User: The target is LolA, the outer-membrane lipoprotein carrier protein of Devosia: MIRRDALLLGLSAAFALSTSAWALDRALTPQEQQLIANIGAHNSAIRTMVGRFLQIDTNGGRTEGTFFLERPNKIAFRYAPPSREEIVSVGNGFYVLNRKEETYYAYPQDSIPLRQFLGDTINLLDANVIDVTTSDGYMSITVIDETIAGTVQVSLIFGTDTLDLVQWSLVEPSGAELTFSLYDVEKDREIPRTYFSIPANYKPTRK

The starting design is a 76-residue minibinder: EDFADIDFRNLSEKARQFFGYAVFHDEEEARKKFDEMKRENGLDDDEVKEFEAILDLKSFSPSVLFILYLLLFLKV

Predicted starting complex, target first:
């Protein structure tokens, strides 16, 4: 059952009808404020996550895989074939792997704000939040960012019952859209340490 | 141990805006934009290194730029 398409299209349509590009044109209700706080507390409390992801690019291309997370600092994304890409964050490094070449780029982990990936820092974004909508069991929060391509809208979608982050999307002024969805998520299960490792035969690409 | 000399949290303003462009556009378009910005806007040596790091990553693992952009944007 593909509920995400109907829900996301509905939420996207609601946001497309929003009027202000730079500011929320109303106060958040106490109920909305409490829900946002509950989302933050919930996502900050998760110790591990295992699940699947779907990434849809601007041309409708689909890339999917599995992801693994263990707080405070371990993340892995394993892209399914034909993609050869993998991300592993562990110890002091954030590693981008290429499975075909068996090489990697390494970045200092402190150069990547990993905690924000989980939505555990969701606070009201006074200047950047332009829309908050709750409908059909989901809450969507839309913020803006400025790029060379103009003002991009970034939407975060959470389940109101589960409090889990379900999807985020980016929309360029041209209408080009990128989405990243999480599904089949299992929380607080033990993850073998080898899931957060770089195989010994891989070699660095960058100096 | 031999980490790349780039801090994605603290990219220069030009590099930050270029990163967003590189997320939405393919590698060919991003490289053309980089060349254009070098000619028309001037980039210092540190900015060039930042642009090159973004393009190298895009060539190596294009899907990762999207994830990195989301991580960097959502730091608030």
């Amino acid at each position: 059952m593909i509920r995400r398409d109907a829900l996301l299209l509905g939420l996207s349509a609601a946001f497309a009808l929003s009027t202000s590009a730079w500011a929320l044109d109303r106060a958040l209700t106490p109920q909305e404020q409490q829900l946002i706080a509950n989302i933050g507390a919930h996502n900050s409390a998760i110790r591990t996550m295992v699940g699947r992801f779907l990434q849809i690019d601007t041309n409708g291309g689909r890339t999917e895989g599995t992801f693994f997370l263990e707080r405070p600092n371990k993340i892995a994304f394993r892209y399914a074939p034909p993609s050869r890409e993998e991300i592993v964050s562990v110890g002091n490094g954030f590693y981008v792997l290429n499975r075909k070449e068996e090489t990697y780029y390494a970045y200092p982990q402190d150069s990547i704000p990993l905690r924000q990936f989980l939505g555990d820092t969701i606070n009201l974004l006074d200047a950047n939040v332009i829309d908050v909508t709750t409908s059909d069991g989901y809450m969507s929060i839309t913020v803006i960012d400025e790029t060379i391509a103009g003002t991009v809208q970034v939407s975060l979608i959470f389940g109101t019952d589960t409090l889990d982050l379900v999807q985020w999307s980016l929309v360029e002024p041209s209408g080009a859209e990128l989405t990243f969805s999480l599904y089949d998520v299992e929380k607080d299960r033990e993850i073998p340490r080898t899931y957060f490792s770089i195989p010994a035969n891989y070699k660095p690409t960058r100096k | 141990e031999d980490f790349a000399d780039i801090d994605f949290r603290n990219l220069s303003e030009k590099a930050r805006q270029f990163f967003g462009y590189a997320v939405f556009h393919d590698e060919e378009e991003a490289r053309k934009k980089f060349d254009e910005m070098k000619r028309e806007n001037g980039l210092d040596d540190d900015e060039v290194k930042e642009f090159e790091a973004i393009l190298d990553l895009k060539s190596f693992s294009p899907s990762v730029l999207f994830i990195l952009y989301l991580l960097l944007f959502l730091k608030v």

How does it sit?

Advisor: Its fourth helix lies against the target's largely hydrophobic strands, flanked by helices 1 and 3, while its N-terminal loop follows target residues A106 to I112. All structures and binding effects here are computed, not measured.

User: Binder K33, in helix 2, grazes target I148, and L72, in helix 4, rests on target P113. Would swapping in K33->V/L72->Y improve our hit?

Advisor: Yes, a predicted improvement, and this mutant becomes the current lead. V33 settles against I148, while Y72 only brushes P113. Valine plausibly suits that nonpolar partner better than lysine, but neither mutation is tested alone.

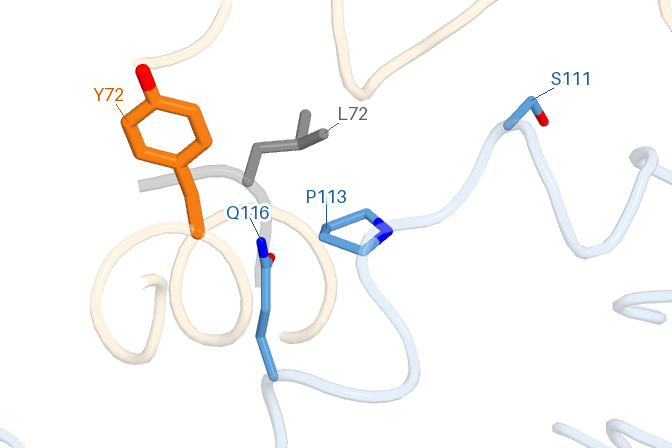
L72->Y near target S111, P113 and Q116, with the old side chain gray, the new orange and target residues blue, as in all close-ups. Dashes in these pictures mark polar contacts in a single prediction; the description keeps to bonds found in a majority of the models.

User: Loop residue F8 touches target Y107 and I112, and its backbone bonds to S111. Is F8->V an improvement over the current lead?

Advisor: No, a predicted step backward. Valine keeps the backbone bond and touches I112 and P113, but loses Y107, suggesting that the ring's reach matters.

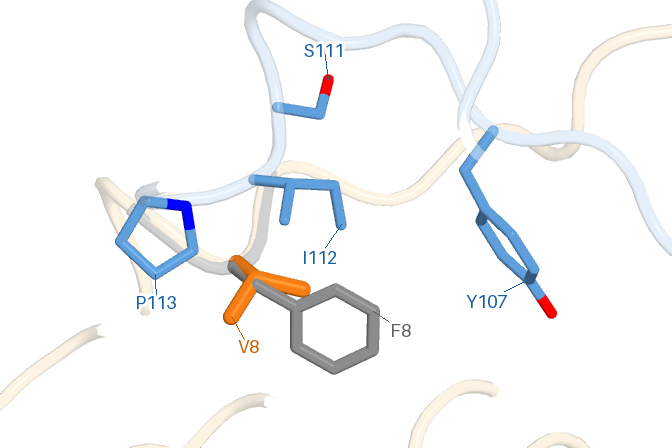
F8->V with target Y107, S111, I112 and P113.

User: H25, just after helix 1, hydrogen-bonds to target E172. What does H25->N do?

Advisor: It sharply weakens predicted binding. Asparagine hardly meets E172, and the binder adopts another pose. Histidine's longer reach may help fix the orientation.

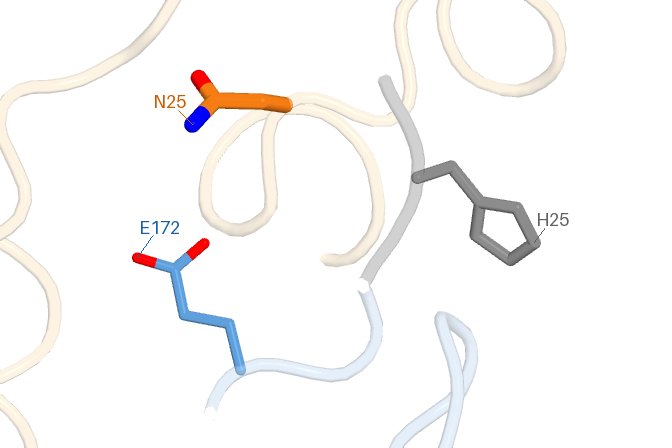
H25->N near target E172, with the old binder overlaid on the new pose.

User: L57, in helix 3, leans on target V96. Should I prioritize L57->V?

Advisor: No, predicted binding falls. Valine touches target Y107 instead, probably being too short for V96, and binder V33 loses target I148.

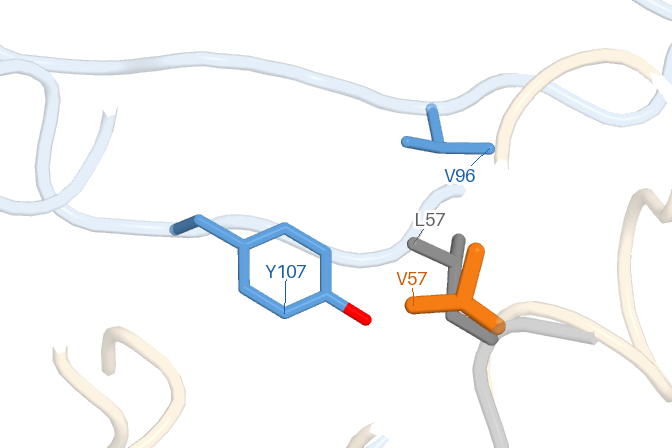
L57->V with target V96 and Y107.

User: P62 begins helix 4, skimming target E85. Does P62->V raise, lower or preserve binding?

Advisor: It lowers predicted binding greatly. Valine just grazes target Q55, D57 and L178, and binder L57, F60 and S63 each lose a contact. Its branching near the backbone may disturb the start of the helix.

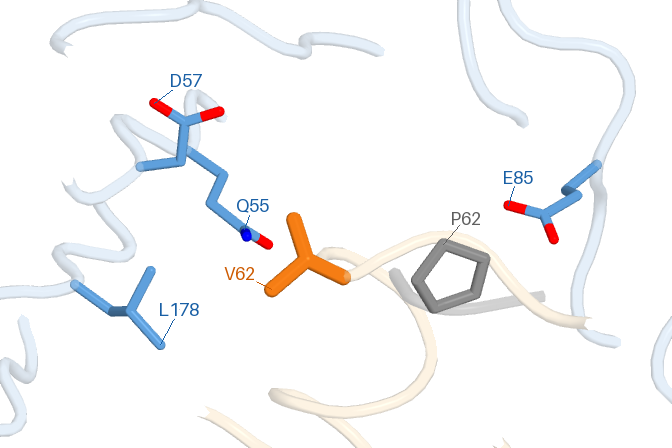
P62->V with target Q55, D57, E85 and L178.

User: H25 bonds to target E172, and loop residue S61 to target E85. Which way does H25->Y/S61->H shift affinity?

Advisor: Steeply downward, in the prediction. Y25 trades E172 for A149. H61 bonds to the target's L97 backbone, while binder F60 loses V96 and L97. Losing the E172 bond fits the earlier H25 result, but either mutation could be responsible.

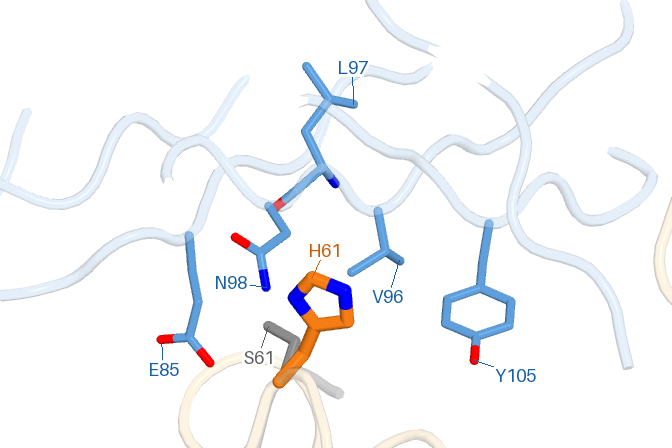
S61->H with target E85, V96, L97, N98 and Y105.

User: F24, in helix 1, nestles among target V152, L170, V171, E172, A176 and L178. Would swapping in F24->H improve our hit?

Advisor: No, a major predicted setback, with no reliable placement for the binder. This mostly nonpolar patch probably needs a larger, more hydrophobic ring.

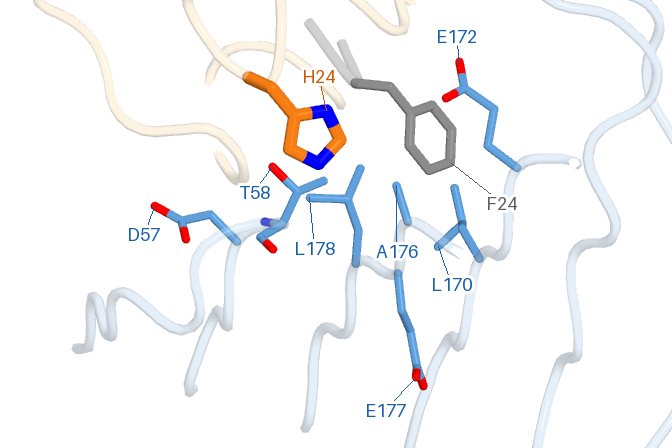
F24->H overlaid on the earlier pose, near target L170, E172, A176 and L178.

User: E13, in helix 1, has no lasting target contact. Is E13->R an improvement?

Advisor: Yes, it is predicted to bind better and becomes the current lead. Arginine has no steady partner either. Binder S63 gains a hydrogen bond to target Q55, but the contacts don't clearly explain the gain.

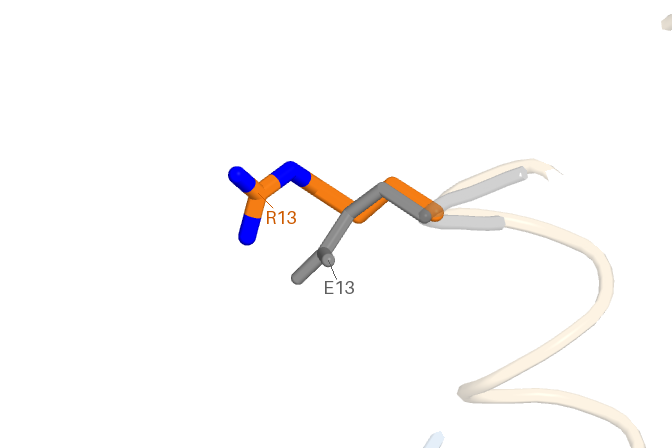
E13->R, with no target residue close enough to draw.

User: F60, in helix 3, covers target V96, L97, N98, Y104 and Y105, and S61 bonds to E85. What does F60->Y/S61->T do?

Advisor: Nothing notable; predicted binding holds steady. Y60 adds hydrogen bonds to target T103 and Y104, while T61 touches E85 and V96 without the E85 bond. Gains and losses may cancel, and the current lead stays.

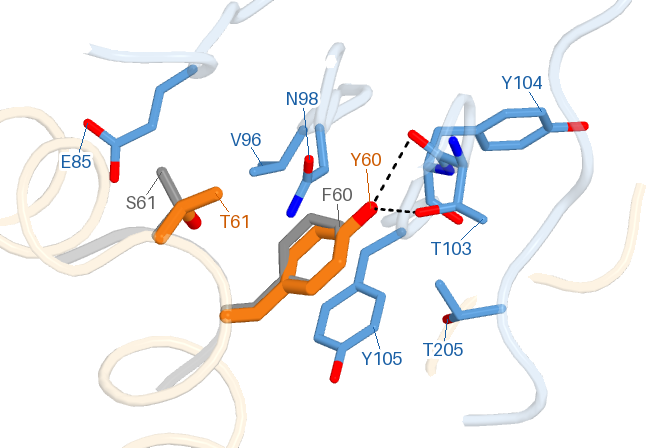
F60->Y/S61->T with target E85, V96, N98, T103, Y104, Y105 and T205.

User: D5, in the N-terminal loop, has no steady target partner. Should I prioritize D5->G?

Advisor: No, expected binding drops. Glycine makes no steady contact either, and its neighbors F3, A4 and I6 lose contacts with target G93, A106 and Y107, respectively. Added flexibility probably loosens the loop.

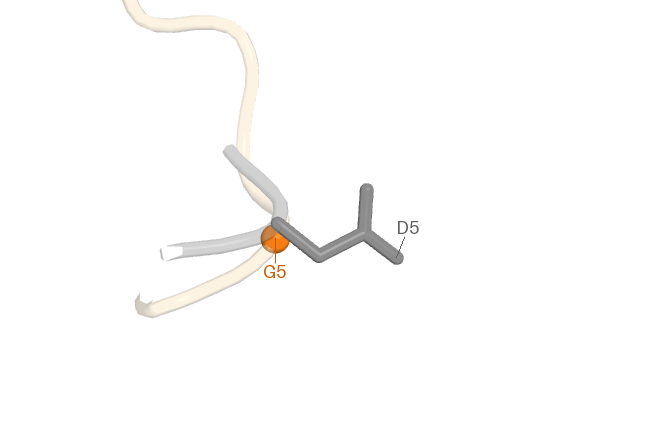
D5->G, with no target residue close enough to draw.

User: S63, in helix 4, bonds to target Q55 and E85 and touches Y79. Does S63->P raise, lower or preserve binding?

Advisor: It preserves predicted binding, so the current lead stands. Proline sits against Y79 and E85, with a backbone bond to Y79. A helix's first turn often accepts proline, and the lost hydrogen bonds, including binder S61's to E85, appear dispensable.

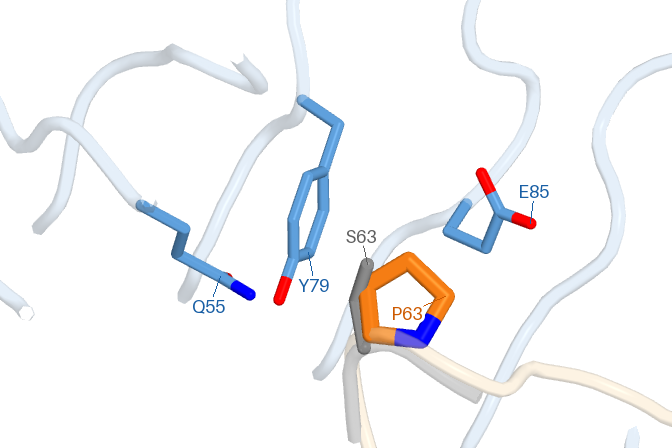
S63->P with target Q55, Y79 and E85.

User: L68, in helix 4, contacts target F94 and I112. Which way does L68->I shift affinity?

Advisor: Upward, as modelled, making this the current lead. Isoleucine keeps both partners and adds P113, while binder F60 reaches target T205 and binder L74 reaches target L165. Its shape may fit this hydrophobic surface better.

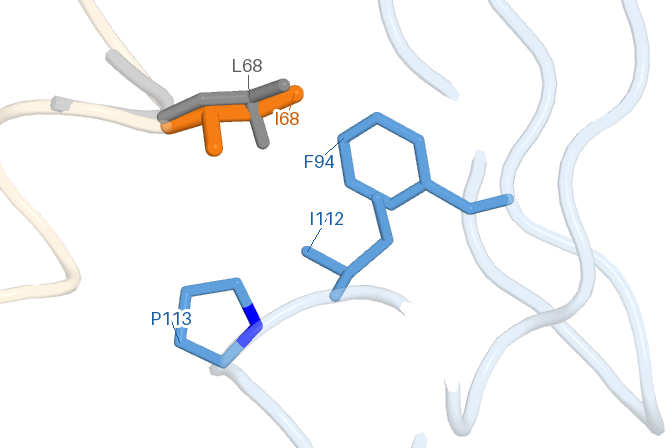
L68->I with target F94, I112 and P113.

User: F73, late in helix 4, meets target V143, D145 and V154. Would swapping in F73->L improve our hit?

Advisor: No, a predicted setback. Leucine keeps D145 and V154 but exchanges V143 for L170, hinting that V143 is the more useful partner.

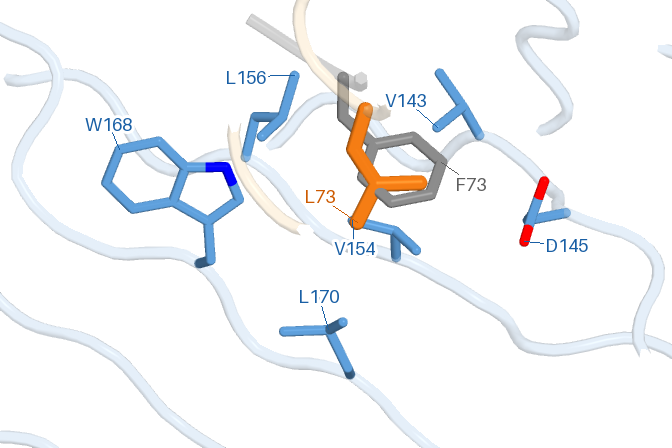
F73->L with target V143, D145, V154 and L170.

User: P62 skims target E85, and F73 has those same partners. Is P62->R/F73->L an improvement?

Advisor: No, predicted binding declines. R62 also only skims E85, and L73 again misses V143. F73->L alone is already a setback, so arginine offers no rescue, though it doesn't bring the steep fall seen with valine.

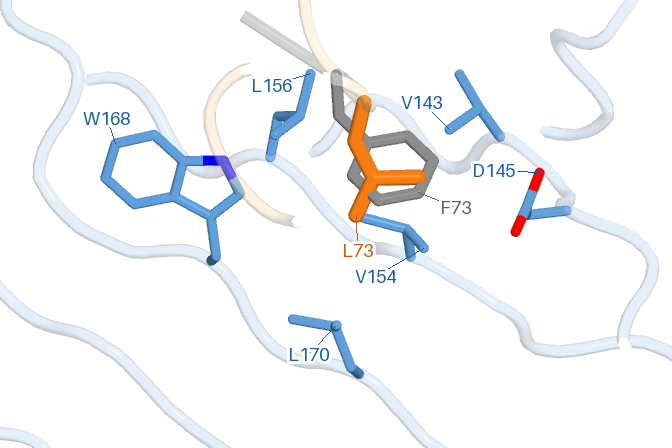
F73->L in the double mutant, with target V143, D145, V154 and L170.

User: Again starting from F73 on target V143, D145 and V154, what does F73->P do?

Advisor: Predicted binding barely changes, and the current lead stays. Proline loses D145 but keeps V143 and V154. Together with the leucine result, this suggests that reaching V143 matters more than being aromatic.

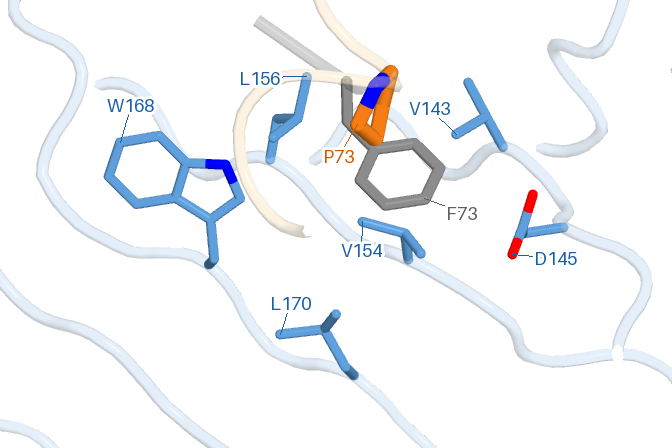
F73->P with target V143, D145, V154 and L170.

User: F24 occupies the patch around target V152, L170 and L178. Should I prioritize F24->L?

Advisor: No, predicted binding plunges, and no dependable pose emerges. Leucine is hydrophobic and histidine aromatic, yet neither substitutes, so the site seems to need phenylalanine's broad, flat, nonpolar face.

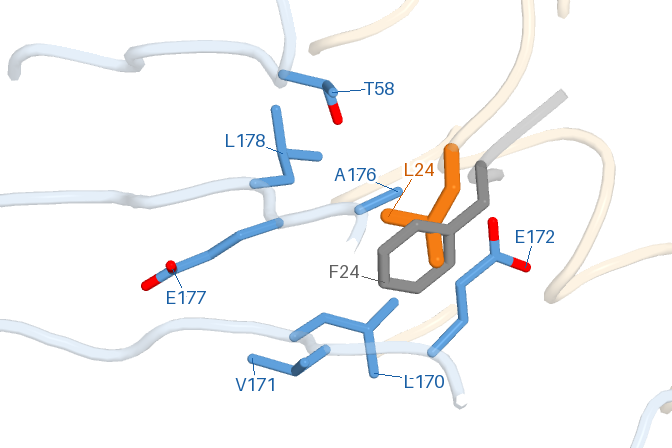
F24->L near target L170, V171, E172, A176 and L178.

User: Loop residue R9 lies along target D110 to P113, bonding to the D110 and S111 backbones. Q17, in helix 1, touches target E146 and T147 and makes a backbone bond with I148. Does R9->K/Q17->Y raise, lower or preserve binding?

Advisor: It preserves predicted binding and is not carried forward. Both residues keep these contacts, perhaps because much of the bonding runs through backbones. Binder I68 loses target P113, so that contact alone may not explain its earlier gain.

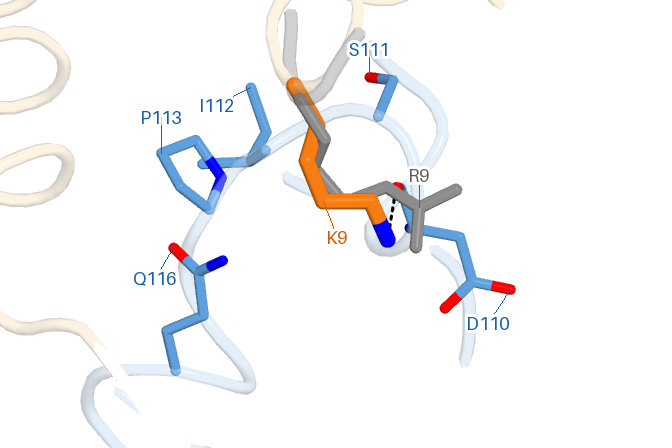
R9->K with target D110, S111, I112, P113 and Q116.

User: Which design comes out best?

Advisor: The one carrying E13->R/K33->V/L68->I/L72->Y, predicted to bind far better than the start, with a confidently modelled interface: EDFADIDFRNLSRKARQFFGYAVFHDEEEARKVFDEMKRENGLDDDEVKEFEAILDLKSFSPSVLFIIYLLYFLKV

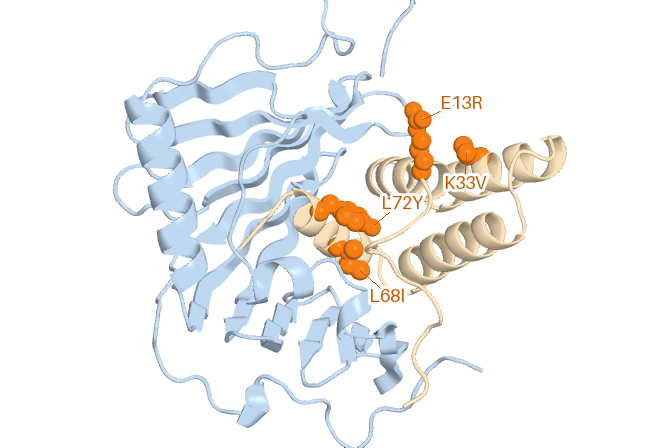
The final complex, with the target pale blue, the binder pale orange and the changed side chains as orange spheres.

User: What does this target want from a binder?

Advisor: The predictions favor a hydrophobic helix 4 across the target's strands. Binder V64, F66, I67 and L70 form that core, though none is varied here. Isoleucine is preferred over leucine at 68, and position 73 does best with a nonpolar side chain reaching target V143.

Around the core, they favor phenylalanine at binder position 24, histidine at 25 for target E172, a ring at 8 for target Y107 and leucine at 57 for target V96. R13 and the V33/Y72 pair help for less certain reasons. Positions 9, 17, 60, 61 and 63 accept some changes without predicted gain.

The predictions argue against shrinking the side chains at 8, 24, 25 or 57, and against glycine at 5, valine at 62 or leucine at 73.